Q: The target is ribonuclease P protein component 2, from the DPANN group: MKKLIPSLRERKRYIAFEIDSEHAFDKSNVIKAVDTSCRNFLGEYGYGKAGVMLVDNAVSSNGKRGVVRVNSKYADLVKVSLMMIKEINNNKVALRNVKTSGMLGKVKVNG

The starting antibody Fv, numbered sequentially along each chain, is: VH: QVQLVQSGAEVKKPGASVKVSCKASGYSFEFHPMNWVRQATGQGLEWMGGMLAKLDEAGYAQKFQGRVTMTTNTAISTAYMELSSLRSEDTAVYYCVRLSFEPGISGSSRWFDPWGQGTLVTVSS VL: QSVLTQPPSASGTPGQRVTISCSGSSSKIARYPVSWYQQLPGTAPKLLIYSNNNRASGVPDRFSGSKSGTSASLAIGGLQSEDEADYYCAASGRGIFPSAVFGGGTRLTVL

The predicted pose of the binder on its target:
Amino acid sequence: MKKLIPSLRERKRYIAFEIDSEHAFDKSNVIKAVDTSCRNFLGEYGYGKAGVMLVDNAVSSNGKRGVVRVNSKYADLVKVSLMMIKEINNNKVALRNVKTSGMLGKVKVNG
Amino acid sequence: QVQLVQSGAEVKKPGASVKVSCKASGYSFEFHPMNWVRQATGQGLEWMGGMLAKLDEAGYAQKFQGRVTMTTNTAISTAYMELSSLRSEDTAVYYCVRLSFEPGISGSSRWFDPWGQGTLVTVSS
Amino acid sequence: QSVLTQPPSASGTPGQRVTISCSGSSSKIARYPVSWYQQLPGTAPKLLIYSNNNRASGVPDRFSGSKSGTSASLAIGGLQSEDEADYYCAASGRGIFPSAVFGGGTRLTVL
Repeated sequence: MKKLIPSLRERKRYIAFEIDSEHAFDKSNVIKAVDTSCRNFLGEYGYGKAGVMLVDNAVSSNGKRGVVRVNSKYADLVKVSLMMIKEINNNKVALRNVKTSGMLGKVKVNG
Repeated sequence: QVQLVQSGAEVKKPGASVKVSCKASGYSFEFHPMNWVRQATGQGLEWMGGMLAKLDEAGYAQKFQGRVTMTTNTAISTAYMELSSLRSEDTAVYYCVRLSFEPGISGSSRWFDPWGQGTLVTVSS
Repeated sequence: QSVLTQPPSASGTPGQRVTISCSGSSSKIARYPVSWYQQLPGTAPKLLIYSNNNRASGVPDRFSGSKSGTSASLAIGGLQSEDEADYYCAASGRGIFPSAVFGGGTRLTVL
């Protein structure tokens, strides 16, 4: 059976984001906030089609940076969903998109 | 200024179709679903459906499923609602309205703002 | 089928405070924020209140909204003759195409 040519497959996008806050956050709380906002904005059907996944080893130790993988058609809508997050654990936050790429290595920051 | 400007009034016979246009300005047309709401004379507001240009997708109220088609032309920031197999009960003012949401409010909050001026569609024999 | 119930009419004299109720099933109105619209005779509806209690831009302070459980309220203080209009509550679910439900409307008469 022939493999699909990459241009015929649904492409992924990696969205690097920063969290502007006086507080640090656990990875689990960041995951929950991203997940909840995406479900609220896209609805359950749209959420499933967006393929939202927080990349495990890309969340910084203080929980203020992360990378989410999404299906490319939904990348812009997921960016909107991230910007709608205004609190985590009752602490005021602002999320912004830092960089978007089809390649994880181009958005992942070491250190 | 965010504005929605609709096409003019129409008179149709039963069984015909009508297509109402709604030209938007002053906001990111692609990212806000355009919704359609109708109001028969002396009656309340009835949601018909919405269309999101960014995904090229529409969602319709069950009552209108199969008779309504909502489309957009992003190049001219214009939304369209077409209602087919018209009946006298379809006589109403048809409004386009932007579905709004705001960063900083829980992602579950939705409201309708702004509204177009309305398009009267009269279905009579 | 969920319905948002409003009184069909309300009245007051200039300077009074009038309250218009909006009630529905616990699963819809309790879960989702309520918005309020004013429709002057012969005109399109206009947003007054969003997210239960936030005034839209340009709406006077005498308009206020609240929500408790399965009930929401629009209050109009310092009633003026220009407030004579139809008032609608609405609630909508999550997602890109939330099924919106409008109340039946309340005709406010200023005596």

A: Every structure and binding effect described here is predicted, not measured in a laboratory.

Q: Would you keep or drop the variant with L to D at VH position 55?

A: Drop it; predicted binding suffers greatly. In CDR-H2, L55 rests against the target's K73, Y74 and L77, whereas the aspartate variant has no reliable pose. A short, charged side chain probably cannot replace that nonpolar contact.

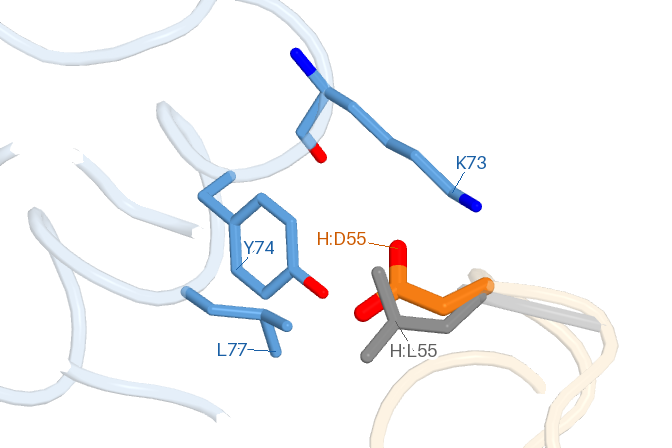
L to D at VH 55, overlaid on the earlier pose by target K73, Y74 and L77, with the old side chain gray, the new orange and the target blue. In every panel, a dashed line is a polar contact in that particular model; a bond that most other predictions lack is treated as absent in the text.

Q: True or false: W to G at VH position 111 weakens binding relative to the best design so far.

A: False; it is predicted to bind more tightly, and the change stays. Neither residue at this CDR-H3 position consistently touches the target. However, VH P103 now meets target K86, and VH S106 gains a backbone hydrogen bond to target N40. Removing the bulky ring may let the loop settle differently.

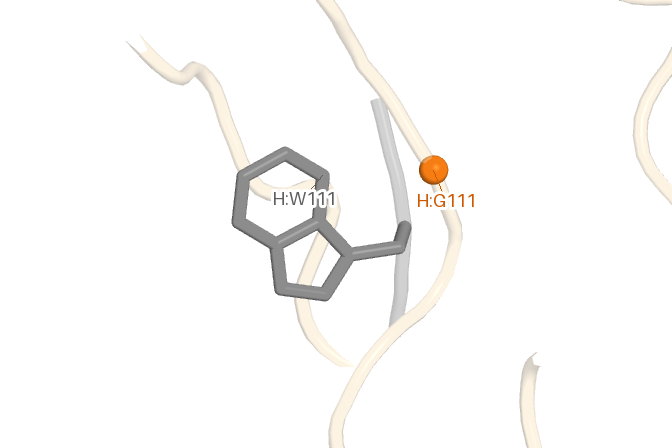
W to G at VH 111, with no target residue near enough to show.

Q: If we swap in G to F at VL position 95, does the binder hold on any differently?

A: Yes, its predicted hold is far weaker. G95 in CDR-L3 shares a backbone-to-backbone hydrogen bond with target N40, and with phenylalanine no dependable pose emerges. Such a close approach may leave no room for a ring.

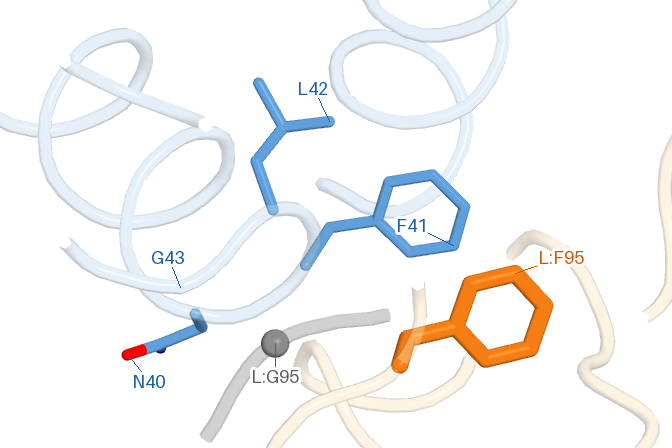
G to F at VL 95, near target N40, F41, L42 and G43.

Q: Would you keep or drop F to W at VH position 31?

A: Drop it; modelled binding suffers. Both rings at this CDR-H1 position lie against target D76, L77 and V80. But VH K54 loses touch with target L77, and VL I96 with target L42, suggesting that the larger ring unsettles the surrounding fit.

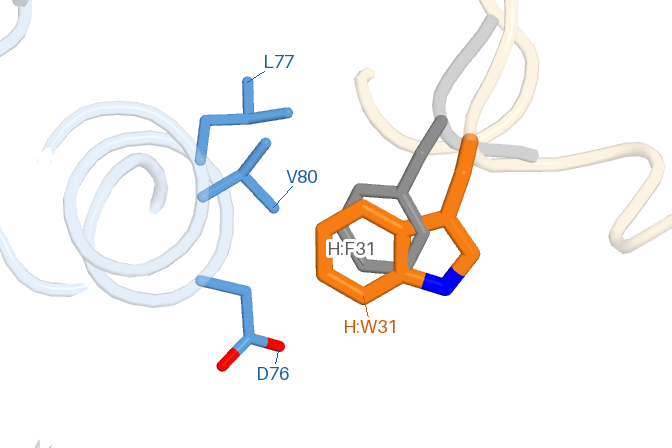
F to W at VH 31, beside target D76, L77 and V80.

Q: True or false: L to F at VH position 55, together with I to V at VL position 96, weakens binding.

A: True, predicted binding is much weaker. L55 had its contacts with target K73, Y74 and L77, while I96 touched target L42 and bonded to the backbone of target F41. The variant cannot be placed with confidence, and neither change can be blamed individually.

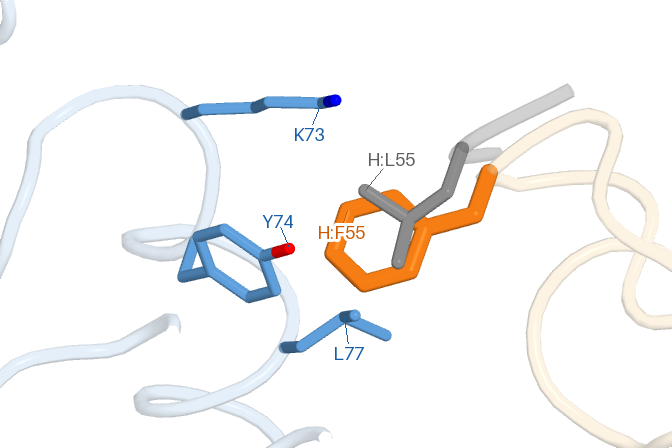
L to F at VH 55, near target K73, Y74 and L77.

Q: With S to I at VH position 108, does the hold change?

A: Yes, it holds on better in the prediction, making this the best design so far. Serine in CDR-H3 touches only target M84, while isoleucine also reaches N40 and F41. Covering this largely nonpolar patch seems to outweigh the lost contacts: VH F101 with target M84, VH R110 with the target's N40 backbone, and VL I96 with target L42.

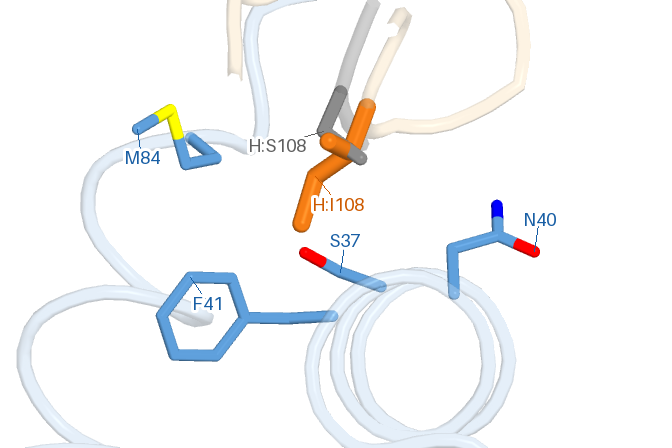
S to I at VH 108, among target S37, N40, F41 and M84.

Q: Keep or drop E to Y at VH position 57?

A: Drop it; predicted binding declines. The CDR-H2 glutamate forms a salt bridge with target K73, whereas tyrosine only grazes target Y45. VH L52 also loses target L77. Nonpolar contacts gained by VH F101 and VL I96 apparently do not compensate.

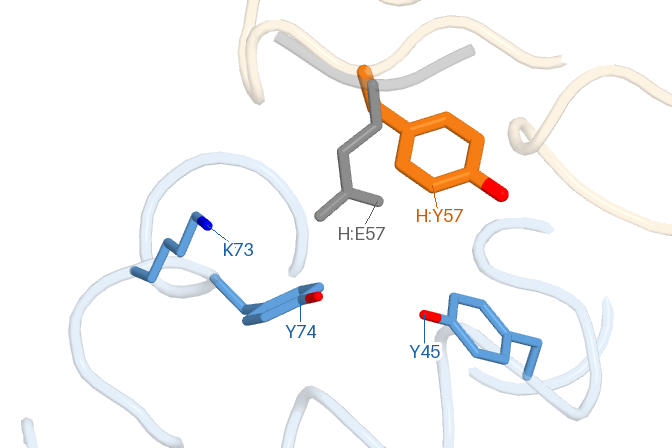
E to Y at VH 57, near target Y45, K73 and Y74.

Q: True or false: K to G at VH position 54 makes binding less tight.

A: True, the computed binding is far weaker. This CDR-H2 lysine lies along target D76 and L77 and forms a salt bridge with D76. Glycine makes no lasting contact, so losing both the charge pairing and the packing likely explains the drop.

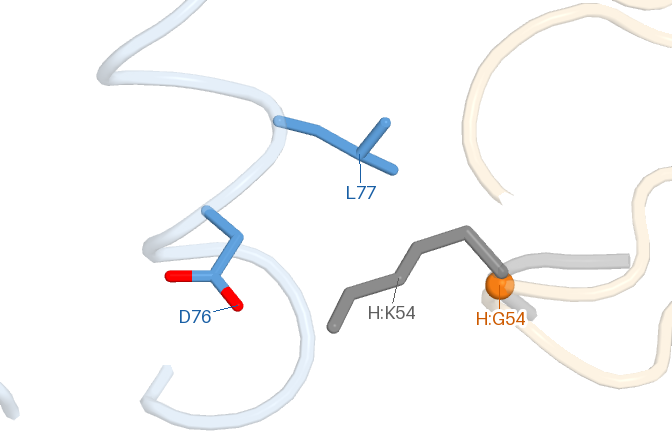
K to G at VH 54, beside target D76 and L77.

Q: Does R to F at VH position 110 alter the hold?

A: Yes, the modelled hold improves, and the change carries forward. The CDR-H3 arginine only brushes target N40, while phenylalanine settles against target F41. VH F101 gains target V80, and VL I96 and F97 gain target L42. This nonpolar packing appears to outweigh losing VH L52's contact with target L77, VH E57's bridge to target K73 and VL R94's hydrogen bond to target N40.

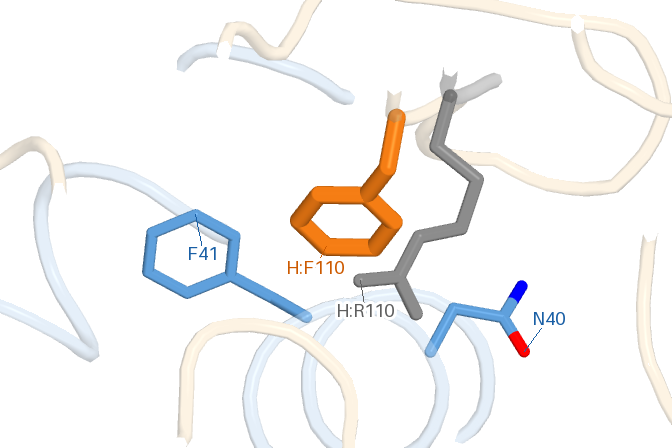
R to F at VH 110, by target N40 and F41.

Q: Would you keep or drop F to K at VH position 31?

A: Drop it; predicted binding suffers badly. The ring covered target D76, L77 and V80, and the lysine variant finds no convincing pose. Although lysine could in principle pair with D76, the site seems to need a nonpolar group of about phenylalanine's size.

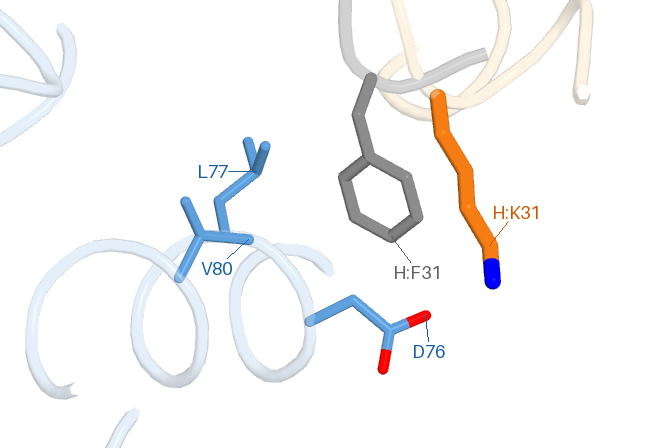
F to K at VH 31, near target D76, L77 and V80.

Q: True or false: F to N at VH position 101 loosens binding.

A: True, by a large predicted margin. In CDR-H3, F101 spans target F41 and V80, but asparagine reaches only F41. VL F97 also loses target L42 and G46, though a few contacts form elsewhere. A small polar amide probably covers this hydrophobic surface poorly.

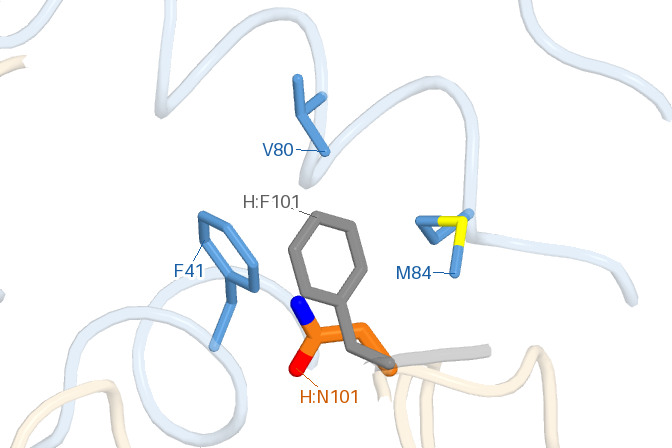
F to N at VH 101, near target F41, V80 and M84.

Q: With F to D at VH position 101, is the hold any different?

A: Yes, the predicted hold falls sharply. The ring's contacts with target F41 and V80 give way to an uncertain pose. Burying a charge against these residues would be costly, which fits the asparagine result.

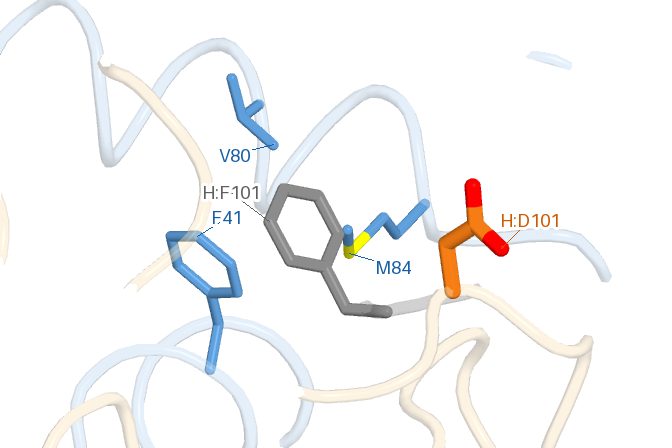
F to D at VH 101, near target F41, V80 and M84.

Q: Keep or drop L to W at VH position 55?

A: Drop it; computed binding suffers. Like leucine, tryptophan touches target Y74 and L77. It adds L42 and G46, and trades packing against K73 for a backbone hydrogen bond. Yet VH S106 loses its bond to target N40, and VL F97 loses target L42. The extra bulk may displace other loops.

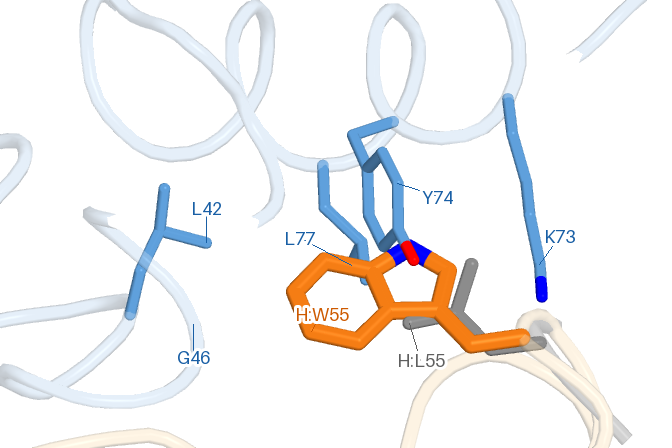
L to W at VH 55, among target L42, G46, K73, Y74 and L77.

Q: True or false: F to Y at VH position 101, together with I to P at VH position 108, weakens binding.

A: False; it is predicted to bind more tightly, and both changes stay. Tyrosine retains target F41 and V80 and adds M84. Proline retains target F41 and M84 and adds S37 and N40. VH G104 also gains backbone-to-backbone hydrogen bonds with target M84 and K86, and VH I105 meets target E87. Proline may stiffen the loop helpfully, but the two changes' contributions cannot be separated.

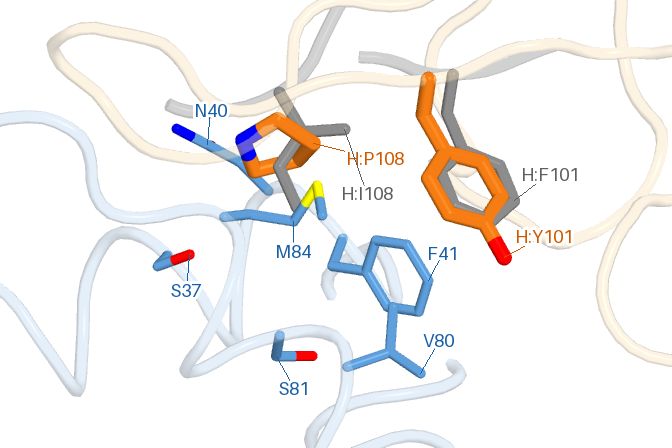
F to Y at VH 101 and I to P at VH 108, with target S37, N40, F41, V80, S81 and M84.

Q: Which design is best overall?

A: That last variant, predicted to bind far better than the start. It carries Y101, P108, F110 and G111, all in VH: VH: QVQLVQSGAEVKKPGASVKVSCKASGYSFEFHPMNWVRQATGQGLEWMGGMLAKLDEAGYAQKFQGRVTMTTNTAISTAYMELSSLRSEDTAVYYCVRLSYEPGISGPSFGFDPWGQGTLVTVSS VL: QSVLTQPPSASGTPGQRVTISCSGSSSKIARYPVSWYQQLPGTAPKLLIYSNNNRASGVPDRFSGSKSGTSASLAIGGLQSEDEADYYCAASGRGIFPSAVFGGGTRLTVL

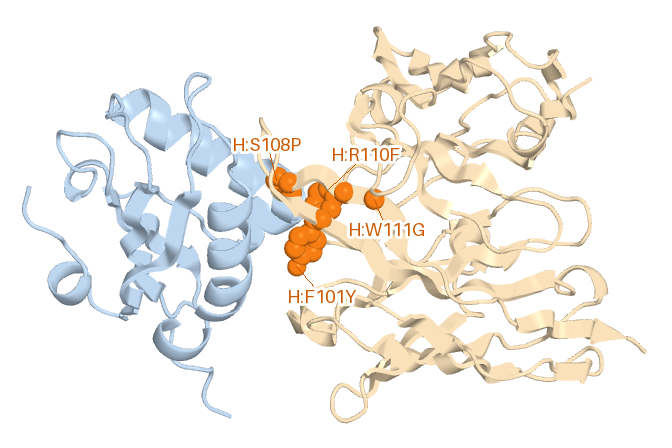
The final complex, with the target pale blue, the binder pale orange and the changed side chains as orange spheres.

Q: What does this target want from a binder?

A: The predictions favor nonpolar coverage of its helical surface. Around target F41, V80 and M84, that means aromatic rings at VH 101 and 110, with isoleucine or proline at VH 108, proline being seen only alongside Y101. Around target L77, they favor phenylalanine at VH 31 and leucine at VH 55, while VL I96 and F97 cover target L42.

They also favor lysine at VH 54 opposite target D76, and glutamate at VH 57, which finally pairs with target K49. Glycine suits VL 95 and VH 111. They disfavor charged or small polar replacements at VH 31, 55 and 101, and oversized rings at VH 31, VH 55 and VL 95.